# Side-chain replacements in a minibinder against a Nocardiopsis protein

The target was an SH3 domain-containing protein from Nocardiopsis, and the sequence used may represent one domain of it.

Target sequence: MRILQGAGAAACAAVLAMAPVQAAQAGEPVCEQVASARDSTGATLWIETCDPYAVRAGGENLAPGATVVLREAGKGMYLAEATVAEGEDWAVTEYWSGYVGYGEDRPYGHVATVDIGDGNELILRDF

Its site combined a strand running from Asn120 to Arg125, nearby strand residues including Asp39, Val111 and Ile116, and loops at Ala73 to Lys75 and Asp118 to Gly119.

Starting binder, 65 residues: VTAEEAIALISNVADGDLYYELIGDAVVLYADDEIPVELDRPSFVIDVDGATYRFEDGVLYRKRA

Backbone model:
Amino acid sequence: MRILQGAGAAACAAVLAMAPVQAAQAGEPVCEQVASARDSTGATLWIETCDPYAVRAGGENLAPGATVVLREAGKGMYLAEATVAEGEDWAVTEYWSGYVGYGEDRPYGHVATVDIGDGNELILRDF
Amino acid sequence: VTAEEAIALISNVADGDLYYELIGDAVVLYADDEIPVELDRPSFVIDVDGATYRFEDGVLYRKRA
């Protein structure tokens, strides 16, 4: 017998290569929460990073007027903030993605803080 | 967060300089006062240059004076 049946195996490989992956059309950033903290009263603080690079911070179960602040590590540059609006219990900063001058756009690490009452803050880092 | 990670974070964010050394099973902080903080402690409170940092149940808090 001729080995003509081998052509069928190659066709199976081609079929797999031709199958579209539904998510392959999207060039959307991939984002994940990389750090979080939760107070005993339920207040939360978290940091999210994305690929391509972006970073933000947020929190839930916060009092109106509480402010989430995102900074570079090491007492570094303020990056973003968001204040909980009246009638709401959460805040999320805008994304920060402007690490111009850091070569491969590497983040140096970030610190987030949020007021949780009585002069206290939660403090969180992503590194 | 571990106690060691919390101390590193305080060192990173404190208004004053904070230095520390590992001596046996403890961390000795060199801020306003030398304060040994054992690494296996579930909690601690320290004052650094006008702020109080409290570590409890894996969470770090700051209260400014």

The binder's sixth strand paired with the target strand through Leu60 and Arg62. Its first helix laid Leu9 and Val13 against target Val111 and reached toward the target's Lys75 loop. Every statement about binding here rests on a computed assessment of a modelled structure, with nothing measured. Each variant was made from, and compared with, the best design so far, called the incumbent.

## The pairing strand

V59E, in the sixth strand, decreased predicted affinity. Binder Val59 had only grazed target Arg38 and Leu122, and the glutamate variant could not be placed reliably on the target. A carboxylate beside the leucine may have cost more than the nearby arginine could repay.

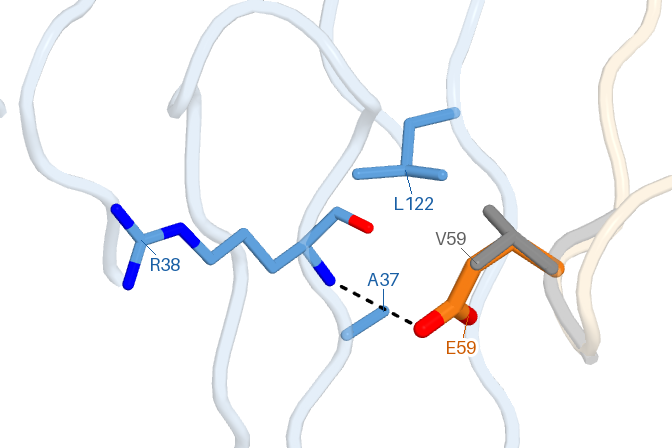
V59E beside target Ala37, Arg38 and Leu122, with the old side chain gray, the new one orange and target residues blue. Each close-up shows one of several predicted models, with close polar atoms joined by dashes; the text follows the consensus of the predictions, so the two can differ.

L60Y with Y61K brought a large predicted loss. Binder Leu60 had rested against target Ile123, and Tyr61 against target Asp39, Ile116 and Leu122. No dependable binding arrangement remained. Enlarging one side chain or exchanging the other's ring for a charge could each have spoiled this mostly nonpolar fit.

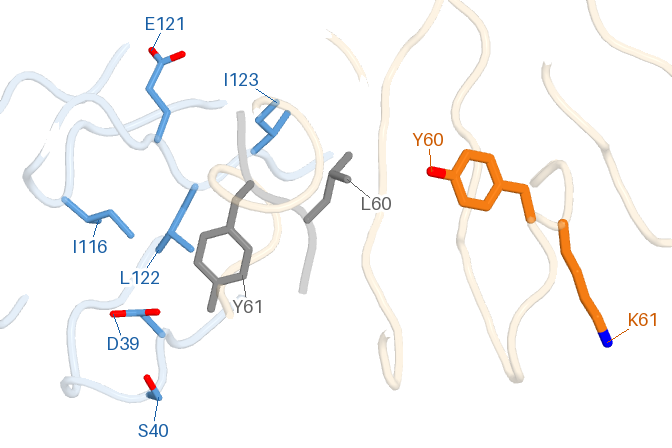
L60Y and Y61K, overlaid on the earlier pose, with target Asp39, Ile116, Leu122 and Ile123.

The K63L variant was predicted to bind far worse. Binder Lys63 had hydrogen-bonded to the backbone of target Asp118 and lain along target Gly119 and Asn120. With leucine, the binder's placement became uncertain, plausibly because a hydrocarbon side chain cannot donate a hydrogen bond to this polar turn.

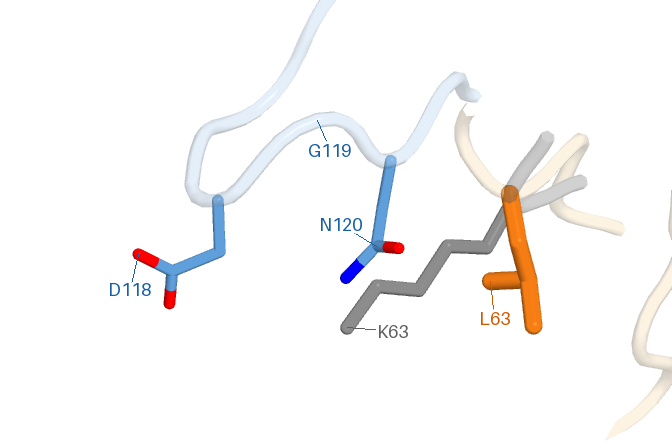
K63L with target Asp118, Gly119 and Asn120.

## The helix and the strand together

N12E with V59A ranked far better and became the incumbent. In the helix, binder Asn12 had contacted target Ala73 and hydrogen-bonded to the Gly74 backbone. Glu12 kept both interactions and added a salt bridge to target Arg125 and a backbone hydrogen bond to target Lys75. Binder Ser11 and Gly16 also gained backbone bonds to that lysine, while Val13 reached target Ile123.

Binder Ala59 remained as peripheral as the valine had been. The contacts therefore pointed to the longer, negatively charged side chain at position 12, although neither replacement was tested alone.

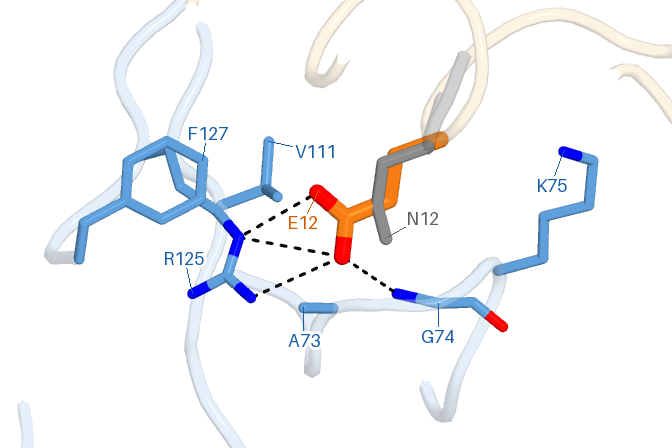
N12E with target Ala73, Gly74, Lys75 and Arg125.

With R62T, predicted affinity decreased sharply. Binder Arg62 had joined target Glu121 through both backbone pairing and a salt bridge, while leaning on target Ile123. The variant yielded no trustworthy complex. Threonine suits strands, so the loss of charge and reach was the likelier cause.

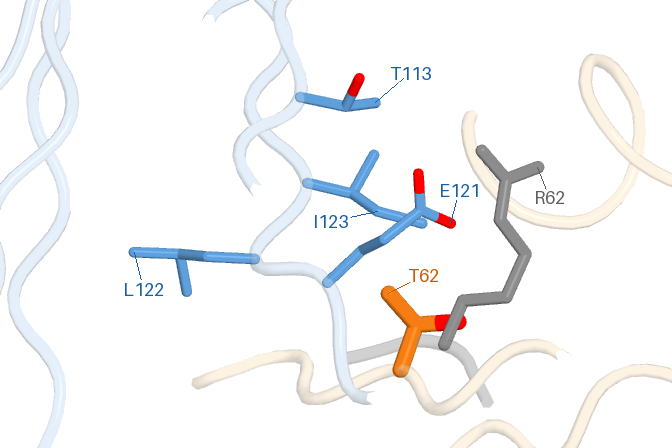
R62T, overlaid on the earlier pose, with target Thr113, Glu121, Leu122 and Ile123.

A8E, in the helix, ranked worse. Neither alanine nor glutamate held a steady target contact here. However, binder Ser11 and Glu12 lost their backbone bonds to target Lys75, and Val13 left target Ile123, suggesting an indirect effect on how the helix sat.

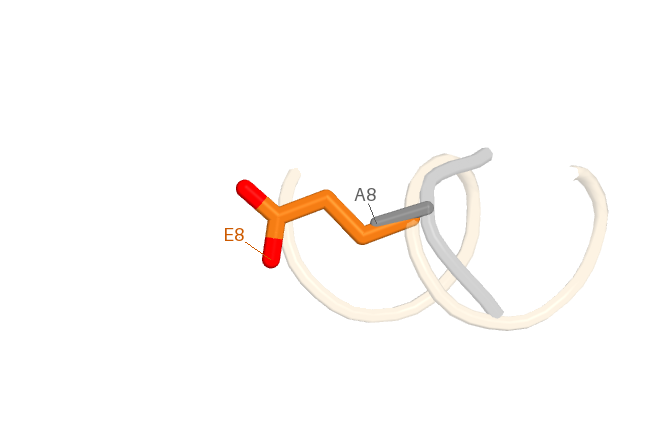
A8E, with no target residue near enough to draw.

Together, S11E, D15N, A26D and D49N gave a large predicted loss. Binder position 11 lost its backbone bond to target Lys75, and loop position 15 its faint contact with that residue. Binder Glu12 and Ala14 also lost their bonds to the lysine, and Val13 its contact with target Ile123. Positions 26 and 49 lay off the interface, though their effects could not be separated from the rest.

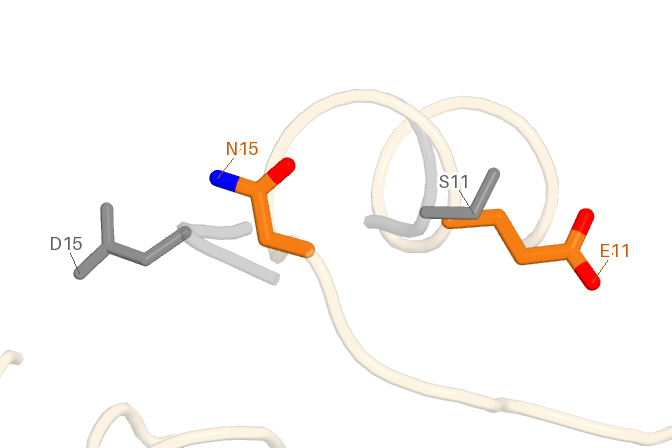
S11E and D15N, with no target residue within drawing distance.

The variant carrying E12K, A14V, R54G and K63R was expected to be a much weaker binder. It could not be positioned with confidence. Binder Lys12 put a positive charge where glutamate had paired with target Arg125, a likely repulsion. The other replacements altered binder Ala14 and Lys63, which had bonded to target Lys75 and Asp118 respectively, and put a flexible glycine into the fifth strand.

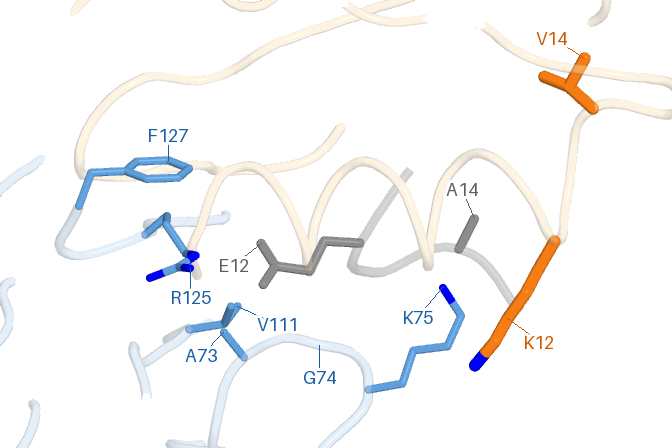
E12K and A14V, overlaid on the earlier pose, with target Gly74, Lys75 and Arg125.

E12Q with R62K ranked far worse. Both replacements were chemically conservative, yet the modelled complex became unreliable. Glutamine removed the charge that had faced target Arg125, while lysine kept the charge facing target Glu121 but lacked arginine's broad hydrogen-bonding group. Disturbing either salt bridge could have contributed.

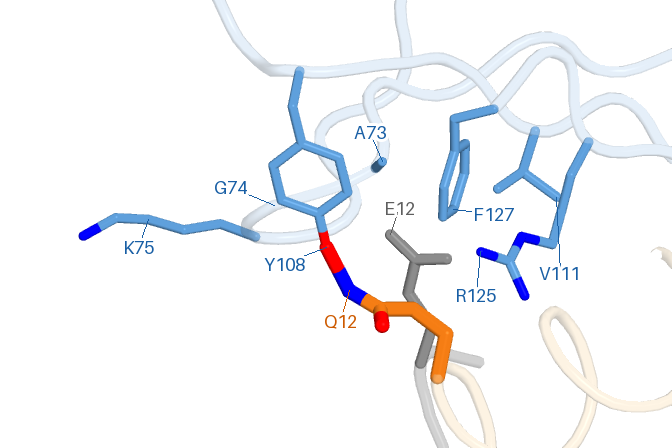
E12Q with target Ala73, Gly74, Lys75 and Arg125.

Predicted affinity decreased steeply with L9Q, E12I, G16N and L60K. Binder Leu9 and Leu60 had both covered target Ile123, Glu12 had paired with target Arg125, and Gly16 had bonded to target Lys75. No credible placement survived, perhaps because polar groups now faced a nonpolar patch while a hydrocarbon faced a charge.

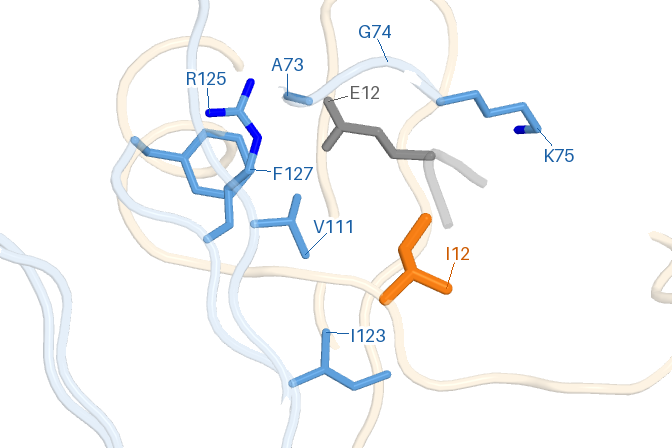
E12I, overlaid on the earlier pose, with target Lys75, Val111, Ile123 and Arg125.

## The rim and outlying loops

V1M, A8E, L18S and A59V produced a predicted gain, and all were carried into the new incumbent. Their contacts were light: binder Met1 brushed target Ile123, Glu8 target Phe127, and Ser18 target Lys75, while the restored Val59 skimmed target Ala37, Arg38 and Leu122. Binder Glu12 lost one form of backbone bond to target Lys75, though the two main chains were bonded in this design.

These contacts did not clearly explain the gain. Since A8E alone had ranked worse, its companions apparently either outweighed or changed its effect.

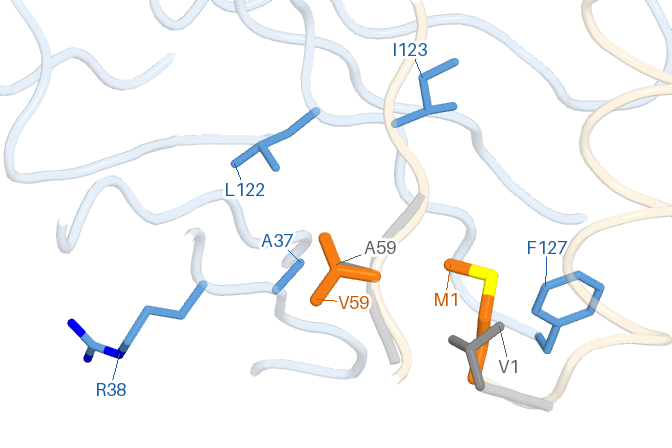
A59V and V1M with target Ala37, Arg38, Leu122, Ile123 and Phe127.

The combination of S11Q, G24D, A26D and D49N was predicted to bind worse. Binder Gln11 kept the backbone bond to target Lys75, and the other replaced positions stayed clear of the target. Binder Glu12 traded its main-chain bond with target Lys75 for contacts with target Ala73 and Gly74, a rearrangement traceable to no single replacement.

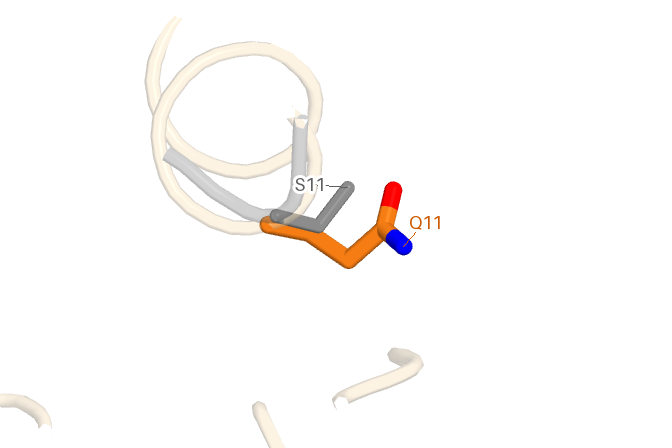
S11Q, with no target residue close enough to appear.

D32A with D40S decreased predicted affinity. These binder loop positions had no lasting target contact before or after, yet binder Ser11 and Glu12 lost their backbone bonds to target Lys75. How removing the outlying charges affected the helix was unclear.

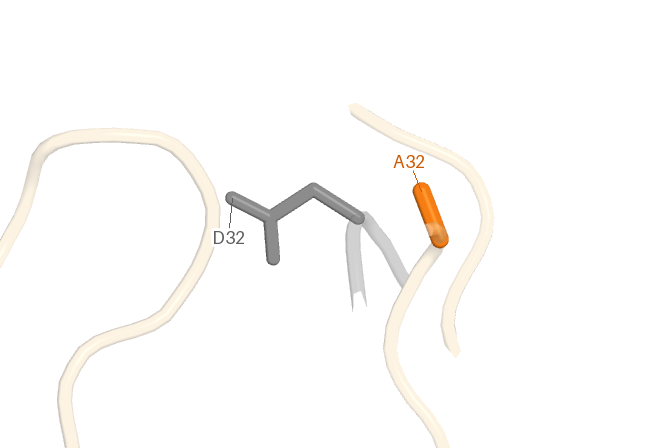
D32A, with no target residue in drawing range.

## The helix beside target Arg125

E12Q alone ranked worse. Binder Gln12 retained the main-chain bond to target Lys75, but the salt bridge to target Arg125 became an ordinary hydrogen bond, and close packing against target Gly74 and Arg125 disappeared. Because glutamine and glutamate are nearly the same size, this was the cleanest evidence that the negative charge mattered.

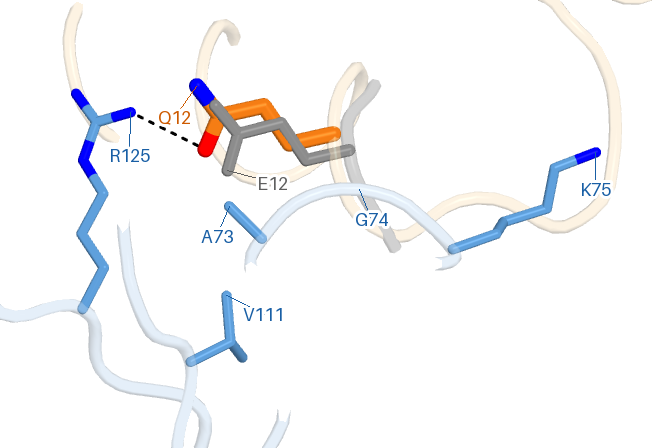
E12Q with target Gly74, Lys75, Val111 and Arg125.

E12S with R64T led to a large predicted loss. Binder Ser12 kept only the main-chain bond to target Lys75, presumably being too short to engage target Arg125. In the sixth strand, Thr64 gave up a marginal contact with target Glu121, and binder Tyr61 lost a hydrogen bond to target Asp39. Both regions may have contributed.

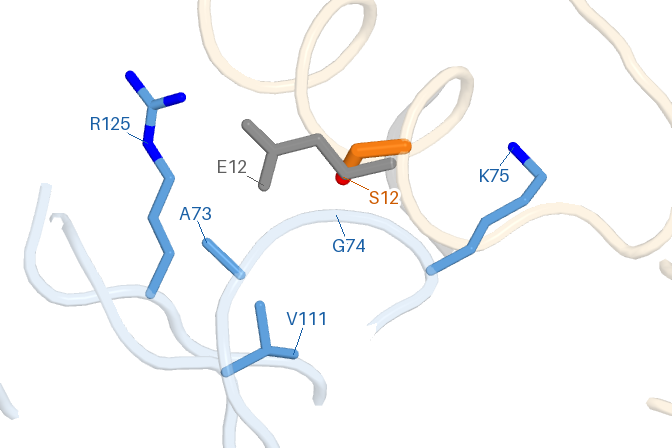
E12S with target Ala73, Gly74, Lys75 and Arg125.

With E5Q, E12Q, A14Y and G16D, the design was expected to be a far weaker binder. Binder Gln5 gained packing and a backbone hydrogen bond with target Arg125, but Gln12 retained only contact with target Gly74. Binder positions 11, 12, 14 and 16 all lost their backbone bonds to target Lys75, while Leu9 left target Leu124 and Val13 left target Val111. Larger side chains may have kept the binder's loop from approaching closely.

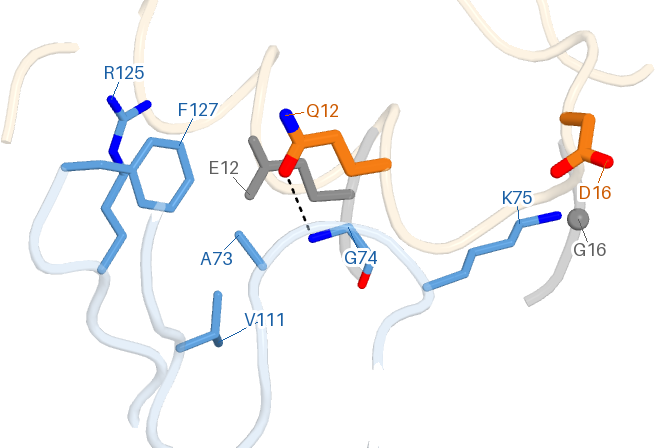
E12Q and G16D with target Gly74, Lys75, Val111 and Arg125.

## An outer loop and the strand's center

L39K increased predicted affinity, and this variant became the incumbent. Neither leucine nor lysine at this binder loop position made steady contact with the target, so contacts did not explain the result. Lysine may simply have suited the loop or the binder's overall charge better.

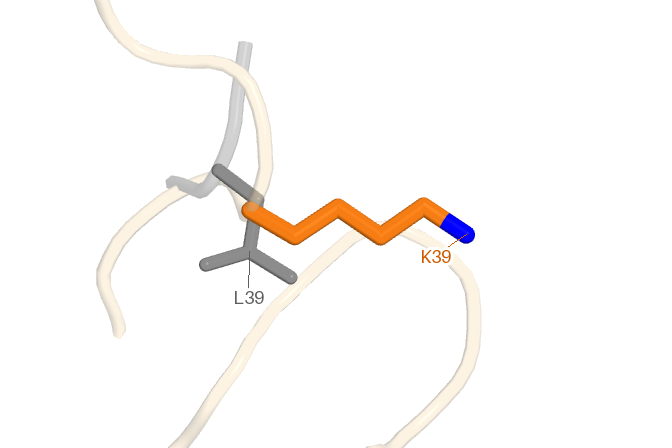
L39K, with no target residue near enough to show.

L60Y alone was predicted to bind far worse. Binder Tyr60 preserved both backbone pairing and side-chain contact with target Ile123, but the binder shifted. Its Lys63 gained contact with target Gly119, while its Leu9 lost target Val111, Ile123 and Leu124. The larger ring probably kept its own contacts at the expense of the helix's.

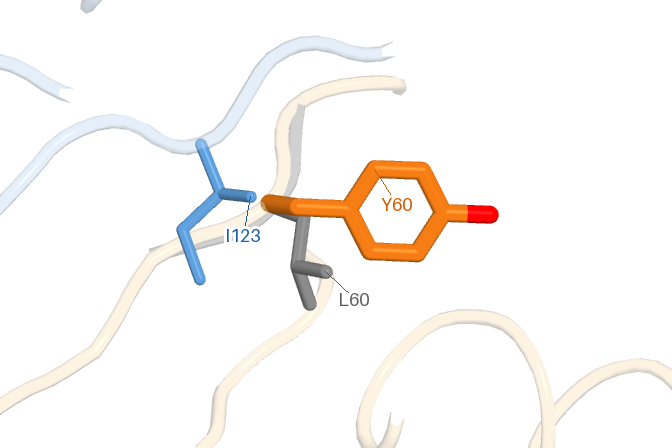
L60Y with target Ile123.

## The whole interface

The best design overall was the L39K variant, which ranked far better than the start and had a confidently modelled interface. It carried V1M, A8E, N12E, L18S and L39K, with position 59 back at valine. In its complex, binder Glu8 joined Glu12 in forming a salt bridge to target Arg125.

Final binder sequence: MTAEEAIELISEVADGDSYYELIGDAVVLYADDEIPVEKDRPSFVIDVDGATYRFEDGVLYRKRA

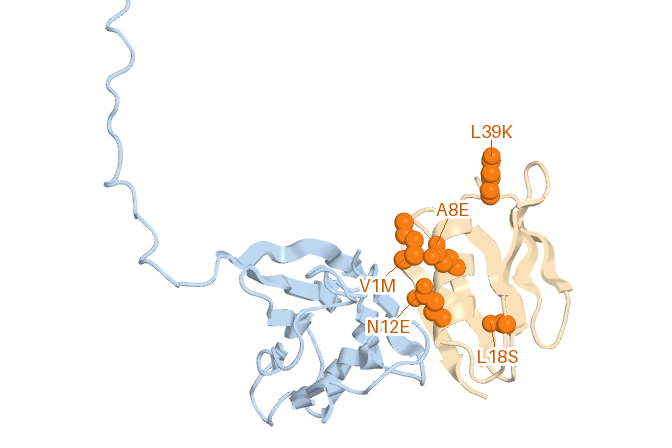
The final complex, with the target pale blue, the binder pale orange and side chains that differ from the start as orange spheres.

The predictions favored a binder that paired a strand with target Glu121 and Ile123 and covered the nonpolar patch around target Val111 and Ile123. Binder Leu9, Val13, Tyr53 and Leu60 supplied that cover, with leucine preferred over tyrosine at 60, while Tyr61 lay against target Asp39, Ile116 and Leu122. Around this center, they favored glutamate at binder position 12 for target Arg125, arginine at 62 for target Glu121, and lysine at 63 for the backbone of target Asp118. The better designs also kept small residues at 14 and 16, where the binder's backbone approached target Lys75.

The predictions disfavored removing the negative charge at binder position 12, adding one at 59, enlarging 60, shortening 62 or making 63 nonpolar. Variants that loosened the binder's backbone bonds to target Lys75 also tended to rank worse, even when the replaced residues lay outside the interface.